Designing a minibinder for a Blattabacterium protein

The target is the nucleotide modification associated domain-containing protein from Blattabacterium.

Target sequence: MNFSSIDSILEKCKKLFLEKLRDYGLSWKFFHNYSIIDQILIKLIRIKNIQSKGSQKIKEEKIEDTYIDIINYLIIILIKIDISFTLQSHDVSHHDVILIYNEKLKKIKMNTDCMDKTLNKFSINSILENILLLKMNQKKFFLKELEKFCFQTLIEIIFILKRNF

Starting binder: MLTEEEIMARGLAPFLVAIAIVAYYMGKDLASMSKEEQKEVIKKAYKEAGKDKGYTKEELKAMLKLLFDDDSDEEIDELADAALEVR

Modelled complex:
């Protein structure tokens, strides 16, 4: 799938998120944020391994879907952080989650609309290095710093996906 | 085939993350490493994060297939055996 705009990326993210919410519910709310970070790290390692071996057309579609998964996992962490500050997690409805998800998409759209596209030098290598540094220094990262890290990382992933696909 | 939920629920991620950390300190991508280099990464990661977990060989192979999905079953088997050689 080729992405011609950031809106098309966000729409695919939303479609997949809603499908998984329908099929699997809120299973992620019981996992620690750093367990989700571990999943993101594993997916990034897979992307680097596939890209280092020379890409094939079929593998490019798997990489696109992996980026979508990473974006949604990052948004899930942002939702979990909001819930931890404002709502008790065991009382959260699917409707509440969809509202928060849509607010995250709105914030992402506003941020990407304001960005200087000529500064798009984001790379999977730099994102991987930053996630490894986060993992190695997680005692120094409070919830607010994790929130900022996840939002910046998802913006970088979105621009890499748009540029390359 | 392992799902992300199974990985999280069964505590399988620490070994995979340790592999990433060891490779990072070596300054090389896993795909750029020779098979012998990959075995050394896996042995170090297993010593750090896998040895005390009691993973079966089947679990190790399933985890390694997530990182090395183009490798043959024989190549995955060699990597799993390298981990299991760690005392």
């Amino acid at each position: 799938m080729n992405f011609s705009s950031i809106d098309s990326i966000l729409e695919k993210c939303k479609k997949l998120f809603l499908e998984k919410l329908r099929d699997y519910g809120l299973s992620w709310k019981f996992f620690h944020n750093y367990s989700i970070i571990d999943q993101i790290l594993i997916k990034l390692i897979r992307i680097k391994n596939i890209q280092s071996k020379g890409s094939q057309k079929i593998k490019e579609e798997k990489i696109e879907d992996t980026y979508i998964d990473i974006i949604n996992y990052l948004i899930i962490i942002l939702i979990k952080i909001d819930i931890s500050f404002t709502l008790q997690s065991h009382d959260v409805s699917h409707h509440d989650v969809i509202l928060i998800y849509n607010e995250k998409l709105k914030k992402i759209k506003m941020n990407t609309d304001c960005m200087d596209k000529t500064l798009n030098k984001f790379s999977i290598n730099s994102i991987l290095e930053n996630i490894l540094l986060l993992k190695m220094n997680q005692k120094k990262f409070f919830l607010k710093e994790l929130e900022k890290f996840c939002f910046q990382t998802l913006i970088e992933i979105i621009f890499i996906l748009k540029r390359n696909f | 085939m392992l799902t992300e939920e199974e990985i999280m629920a069964r505590g399988l991620a620490p070994f995979l993350v340790a592999i990433a950390i060891v490779a990072y300190y070596m300054g090389k991508d896993l795909a750029s490493m020779s098979k012998e280099e990959q075995k050394e990464v896996i042995k170090k990661a297993y010593k750090e994060a896998g040895k005390d977990k009691g993973y079966t060989k089947e679990e190790l192979k399933a985890m390694l297939k997530l990182l090395f999905d183009d490798d043959s079953d024989e190549e995955i088997d060699e990597l799993a055996d390298a981990a299991l050689e760690v005392r």

All structures and binding effects described here are computed predictions, not measurements.

What's the likely effect of L12G+A13G+R87Q? Likely a gain in binding, and all three substitutions are kept. Binder positions 12 and 87 have no steady target contact, and glycine at 13, in helix 2, only grazes the target's Asp38, where alanine rested. Elsewhere, the binder's Glu4 gains a salt bridge to the target's Arg46, and its Leu67 reaches the target's Ile42. The binder may settle more closely, but no single substitution can be credited.

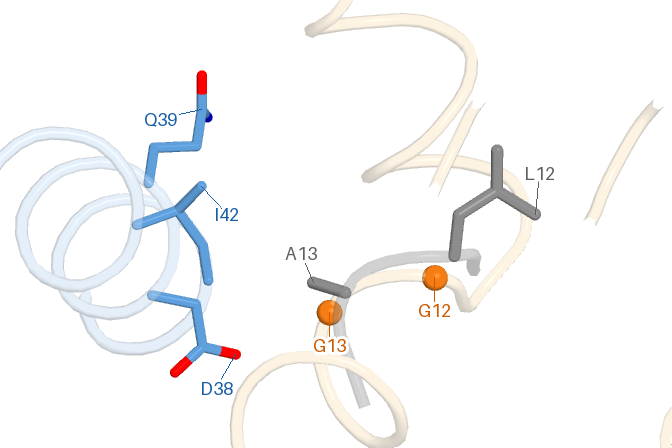
A13G and L12G near the target's Asp38, Gln39 and Ile42, with old side chains gray, new ones orange and target residues blue. These views use one predicted model apiece and draw its polar contacts as dashes; some don't hold up in repeat predictions, and the text doesn't count them.

Is the M26E variant predicted to be the better binder? Yes, and it becomes the best design so far. Neither methionine nor glutamate at this helix 2 position makes steady contact with the target, so the contacts don't explain the gain.

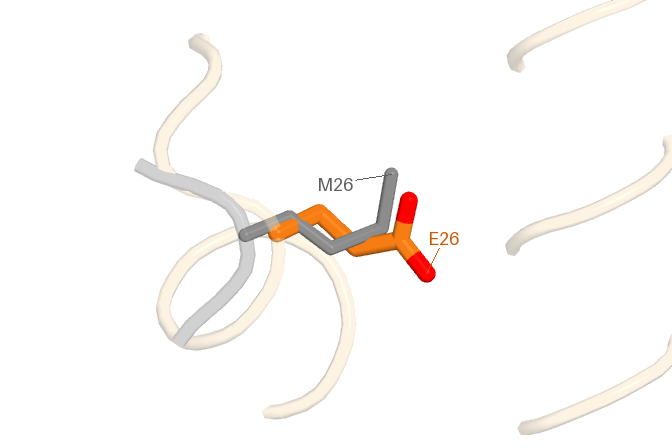
M26E, with no target residue close enough to be drawn.

Does V17Y+Y24E disrupt association with the target? Yes, severely: no reliable bound arrangement is predicted. In helix 2, the binder's Val17 lay against the target's Asp38 and Leu41, and its Tyr24 covered the target's Glu129, Leu132 and Met136. Tyrosine may be too bulky at 17, while glutamate at 24 would bring a negative charge to a patch that is hydrophobic and acidic. Either could be responsible.

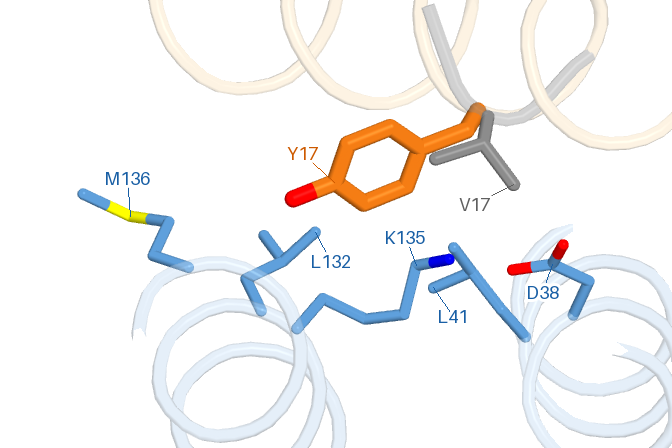
V17Y beside the target's Asp38, Leu41, Leu132, Lys135 and Met136.

Is E4S+E5D+D71E enhancing, neutral or detrimental for affinity? Detrimental, by prediction. Serine at 4, in helix 1, gives up glutamate's salt bridges to the target's Lys43 and Arg46. The binder's new Asp5 hydrogen-bonds to the target's Gln39 and Tyr73, and its Glu71 preserves the salt bridge to the target's Lys53. The lost charge pairing is a plausible cause, though it isn't tested alone.

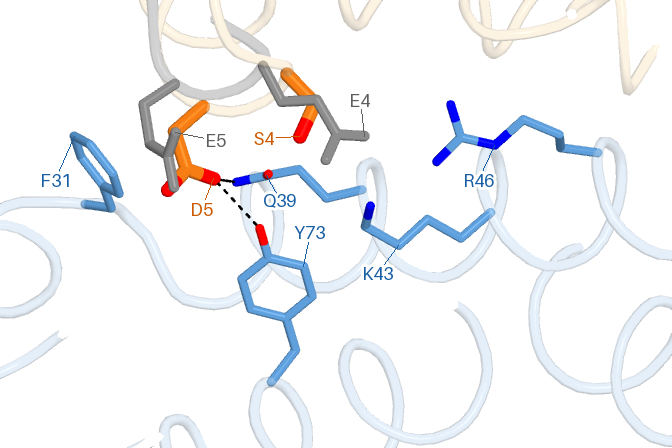
E4S and E5D with the target's Phe31, Gln39, Lys43, Arg46 and Tyr73.

Suppose L67I is introduced: what happens to binding? It is predicted to decrease. The binder's Leu67, in helix 4, meets the target's Ile42 and Ile45, and its backbone hydrogen-bonds to the target's Asn49. Isoleucine keeps the latter two partners but loses Ile42. Branching closer to the backbone may make it a poorer fit in these surroundings.

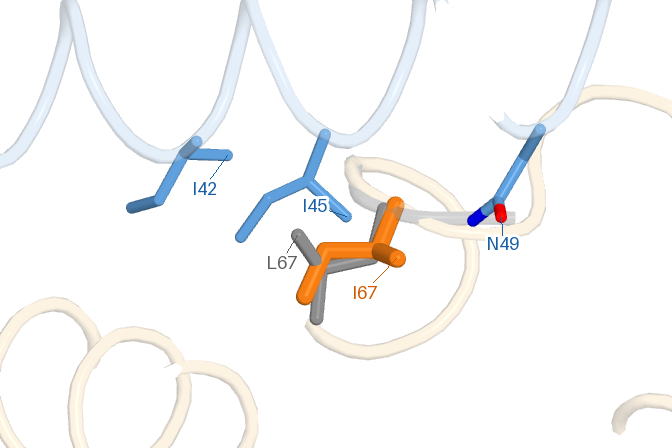
L67I with the target's Ile42, Ile45 and Asn49.

Is binding better after E5P+A31Q+L67F, or not? It is predicted to be worse. The binder's Phe67 retains leucine's partners, and Pro5 gives up only faint contacts. Gln31, in a binder loop, spreads over the target's Lys48, Asn49 and Ser52 but loses the backbone hydrogen bond that alanine made to Asn49. That loss, or strain from the proline or the larger ring, could be the cost.

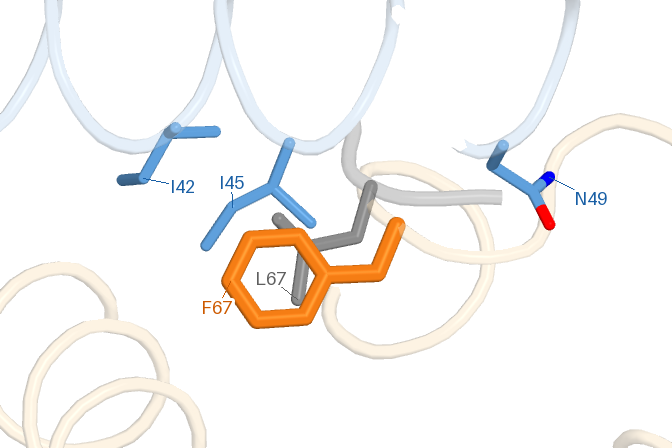
L67F with the target's Ile42, Ile45 and Asn49.

What's the likely effect of E5M+M8S? Likely a loss in binding. In helix 1, the new Met5 settles against the target's Phe31 and Tyr73, which glutamate only brushed. At 8, however, methionine lay across the target's Gln39 and Ile42, and serine hardly reaches Gln39. Hydrophobic bulk may be worth more at 8 than at 5.

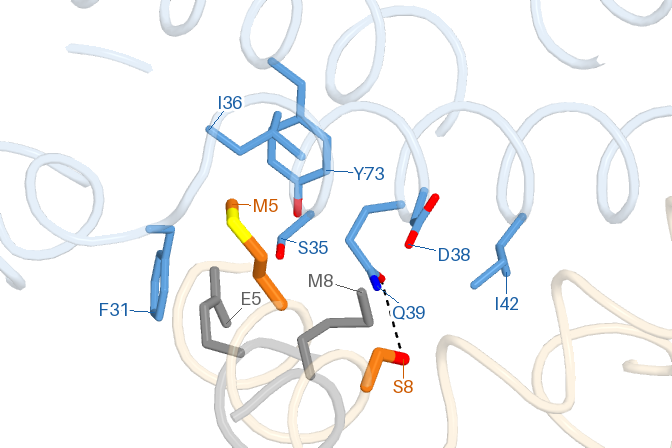
E5M and M8S with the target's Phe31, Ser35, Ile36, Asp38, Gln39, Ile42 and Tyr73.

Is the E4S+E75D variant predicted to be the better binder? No, it is predicted to be worse. Serine at 4 again forfeits the salt bridges to the target's Lys43 and Arg46. In helix 5, the shorter aspartate at 75 loses glutamate's bridge to the target's Lys53. Both changes remove charge pairs, and a new one between the binder's Asp69 and the target's Arg46 apparently doesn't compensate.

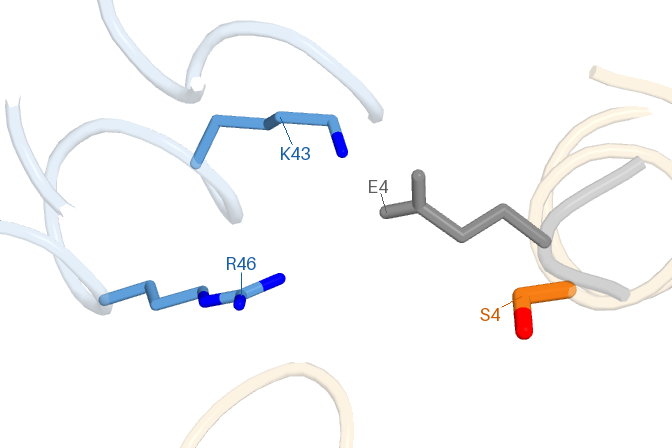
E4S with the target's Lys43 and Arg46.

Does L16R disrupt association with the target? Yes, the predicted loss is large, and the model finds no convincing placement for the binder. Leucine at 16, in helix 2, rested on the target's Ile42. Arginine probably fails because it brings a charge to that hydrophobic contact, on a target helix already rich in lysine and arginine.

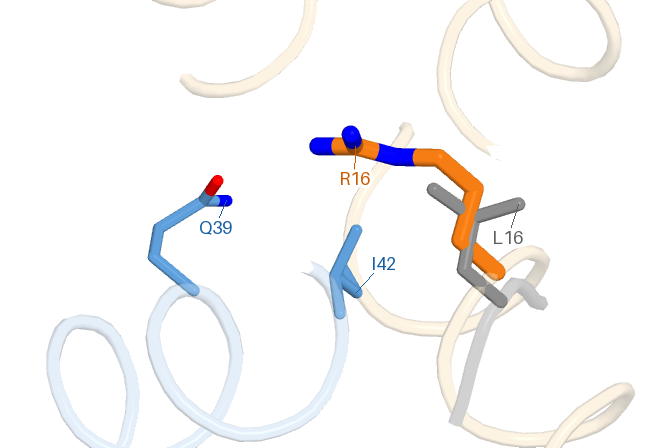
L16R with the target's Gln39 and Ile42.

How does E4P+A31G+D70S classify: enhancing, neutral or detrimental? Strongly detrimental to predicted affinity. Proline at 4 loses the salt bridges to the target's Lys43 and Arg46, and serine at 70, in a loop, loses the one to the target's Lys59. Glycine at 31 keeps the backbone hydrogen bond to the target's Asn49 but no longer nestles against it. Removing acids opposite a basic surface probably hurts, though the blame can't be apportioned.

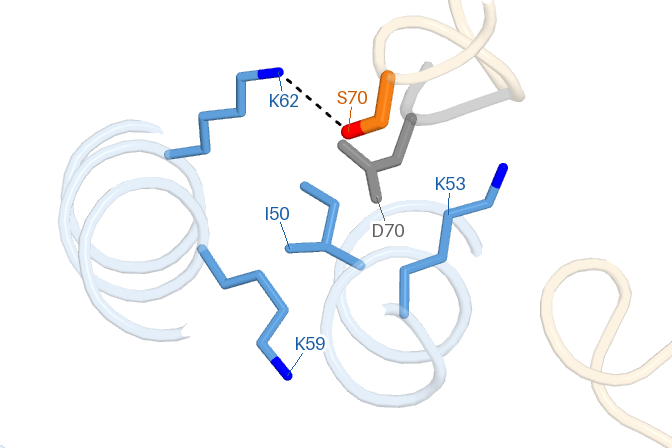
D70S with the target's Ile50, Lys53, Lys59 and Lys62.

What happens to binding if L67A goes in? It is expected to decrease. Alanine still touches the target's Ile45 but loses the target's Ile42 and the backbone hydrogen bond to its Asn49. The binder's Asp70 also parts from the target's Lys59. A methyl group seems too small to fill this site.

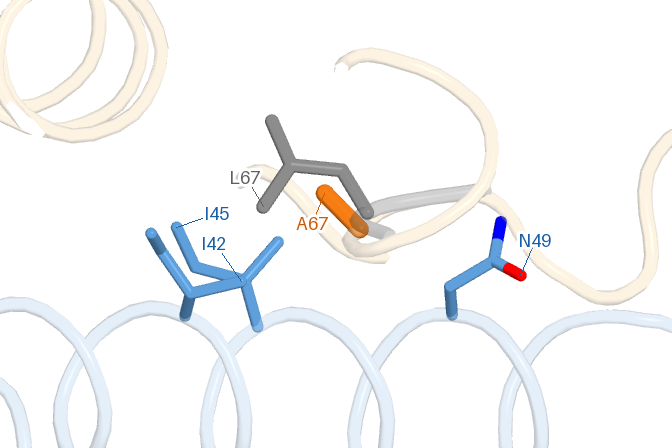
L67A with the target's Ile42, Ile45 and Asn49.

Is binding better after L64F+L67I, or not? Better, the prediction says, and both substitutions are carried forward. The binder's Ile67 now reaches the target's Ile42 as well as its Ile45 and Asn49. In helix 2, Val17, Ala20 and Tyr24 pick up the target's Lys135, Ile45 and Leu133 respectively, although the binder's Glu4 loses the target's Arg46. Since L67I alone fared worse, Phe64 makes the difference here. It has no steady target contact, so it may act by adjusting how helix 4 sits within the binder.

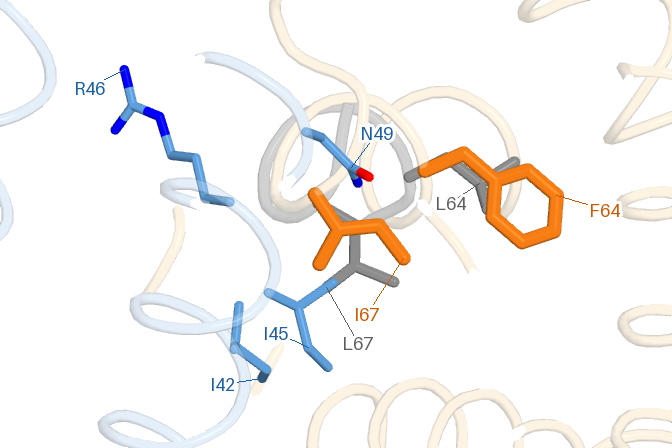
L67I and L64F with the target's Ile42, Ile45, Arg46 and Asn49.

What's the likely effect of D71N? Likely a large loss in binding. The binder's Asp71, in the loop after helix 4, formed a salt bridge with the target's Lys53. Asparagine is similar in size but uncharged, and makes no steady contact. The binder's Asp70 takes over Lys53, while its Ala20 and Ala31 lose contacts. The charge at 71 may therefore help set the position of the whole binder.

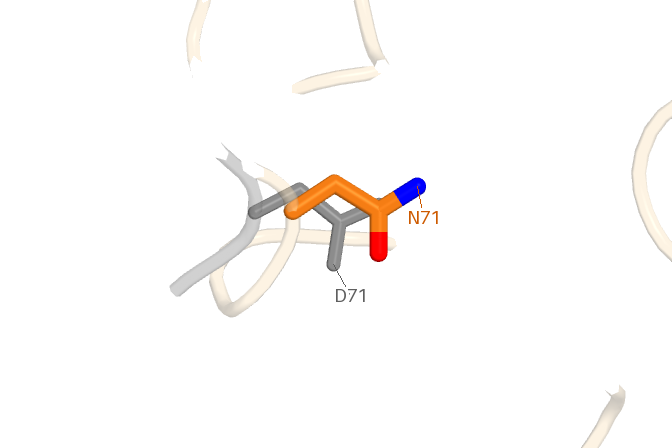
D71N, with the old binder laid onto the new pose and no target residue close enough to be drawn.

Is the L66A variant predicted to be the better binder? No, it is predicted to be weaker. Leucine and alanine at this helix 4 position both only skim the target's Ile42 and Arg46. Yet the binder's Met8, Ala20 and Tyr24 lose their contacts with the target's Ile42, Ile45 and Leu133 respectively. Leucine may be bracing the binder's own fold.

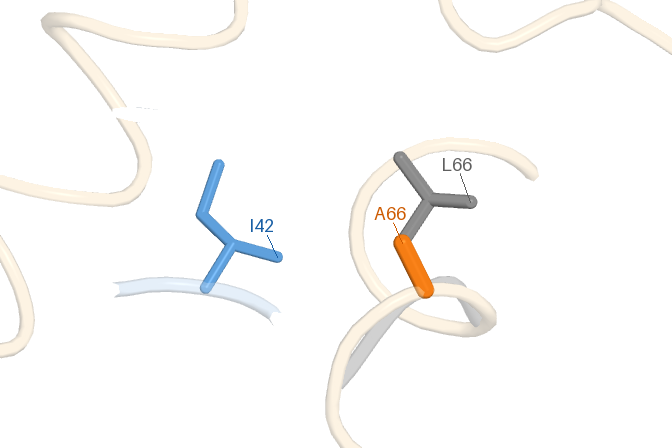
L66A with the target's Ile42.

Does Y25R+K35L+I76L disrupt association with the target? No, association is predicted to improve, and all three are kept. Arginine at 25, in helix 2, lies against the target's Met136 as tyrosine did, presumably using its hydrocarbon stem. Binder positions 35 and 76, in helices 3 and 5, stay clear of the target. The binder's Glu4 regains the target's Arg46 and its Leu30 meets the target's Ile45, but other contacts fade, so the source of the gain is unclear.

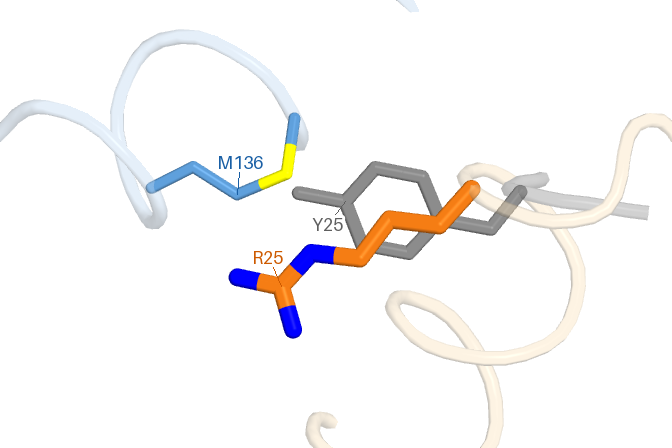
Y25R with the target's Met136.

Is I21F enhancing, neutral or detrimental? Strongly detrimental to modelled affinity. Isoleucine at 21, in helix 2, touched the target's Met136, and phenylalanine adds the target's Leu132. However, the binder's neighboring Tyr24 loses the target's Leu133 and Met136. The larger ring may crowd out a more useful contact.

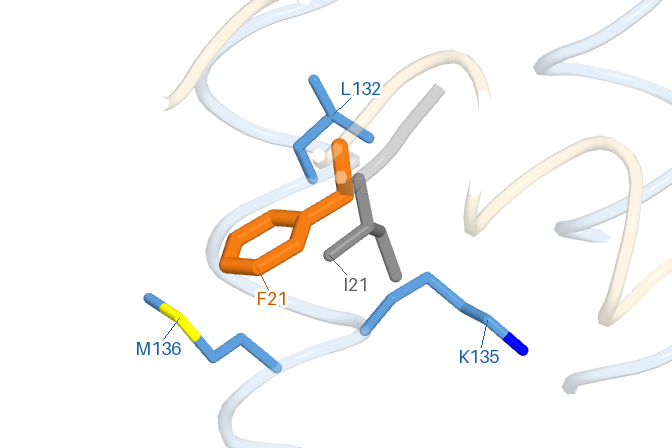
I21F with the target's Leu132, Lys135 and Met136.

And if A20P is introduced, what happens to binding? It is predicted to fall. Alanine at 20 only grazed the target's Ile45 and Leu132, whereas proline presses against both and against the target's Leu41. Meanwhile the binder's Ile67 loses Ile45. Proline cannot donate a backbone hydrogen bond and may distort helix 2, outweighing the added contact.

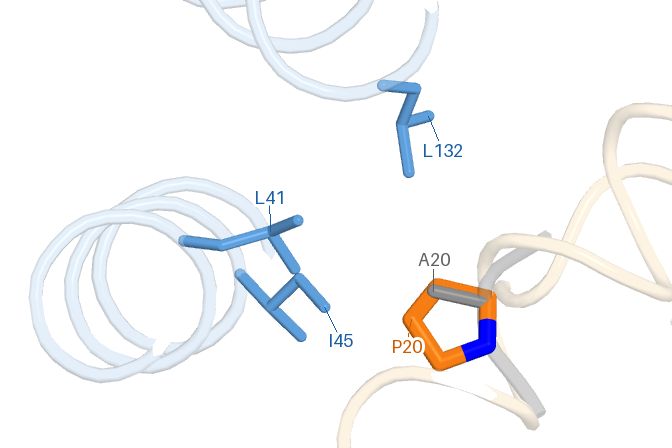
A20P with the target's Leu41, Ile45 and Leu132.

The best design overall carries L12G+A13G+Y25R+M26E+K35L+L64F+L67I+I76L+R87Q. It is predicted to bind far better than the starting binder, with a confidently modelled interface.

Final sequence: MLTEEEIMARGGGPFLVAIAIVAYREGKDLASMSLEEQKEVIKKAYKEAGKDKGYTKEELKAMFKLIFDDDSDEELDELADAALEVQ

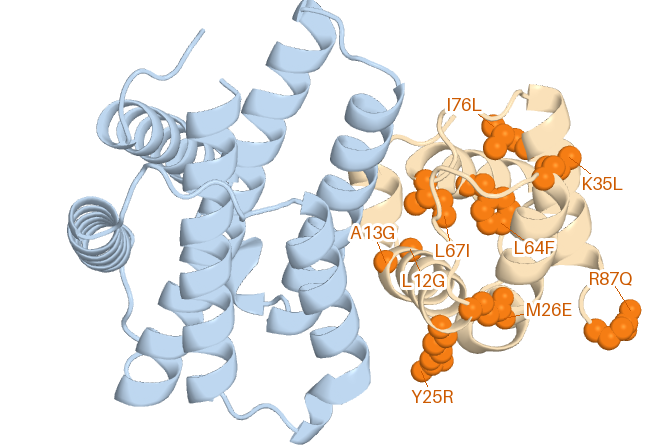
The final complex, with the target pale blue, the binder pale orange and side chains that differ from the start as orange spheres.

What does this target want from a binder? The predictions favor a closely fitted hydrophobic center. The binder's Met8, Leu16, Val17, Leu30 and Ile67 cover the target's Leu41, Ile42 and Ile45, while its Ile21, Tyr24 and Arg25 cover the patch around the target's Leu132, Leu133 and Met136. Isoleucine at 67 is favored only with Phe64 present, and Leu66 is worth keeping. The backbone at 66 and 67 hydrogen-bonds to the target's Arg46 and Asn49.

Around that center, the predictions favor acids: the binder's Glu4 facing the target's Lys43 and Arg46, Asp29 facing its Lys48, and Asp70 facing its Lys53. They also favor keeping the binder's Asp71, although Asp70 holds that salt bridge in the final model. They disfavor neutralizing the acids at 4, 70 and 71, placing arginine at 16, shrinking 66 or 67 to alanine, enlarging 21 to phenylalanine and putting proline at 20. Designs with serine at 8, or with tyrosine at 17 and glutamate at 24, also fare worse, though those substitutions are never tested singly.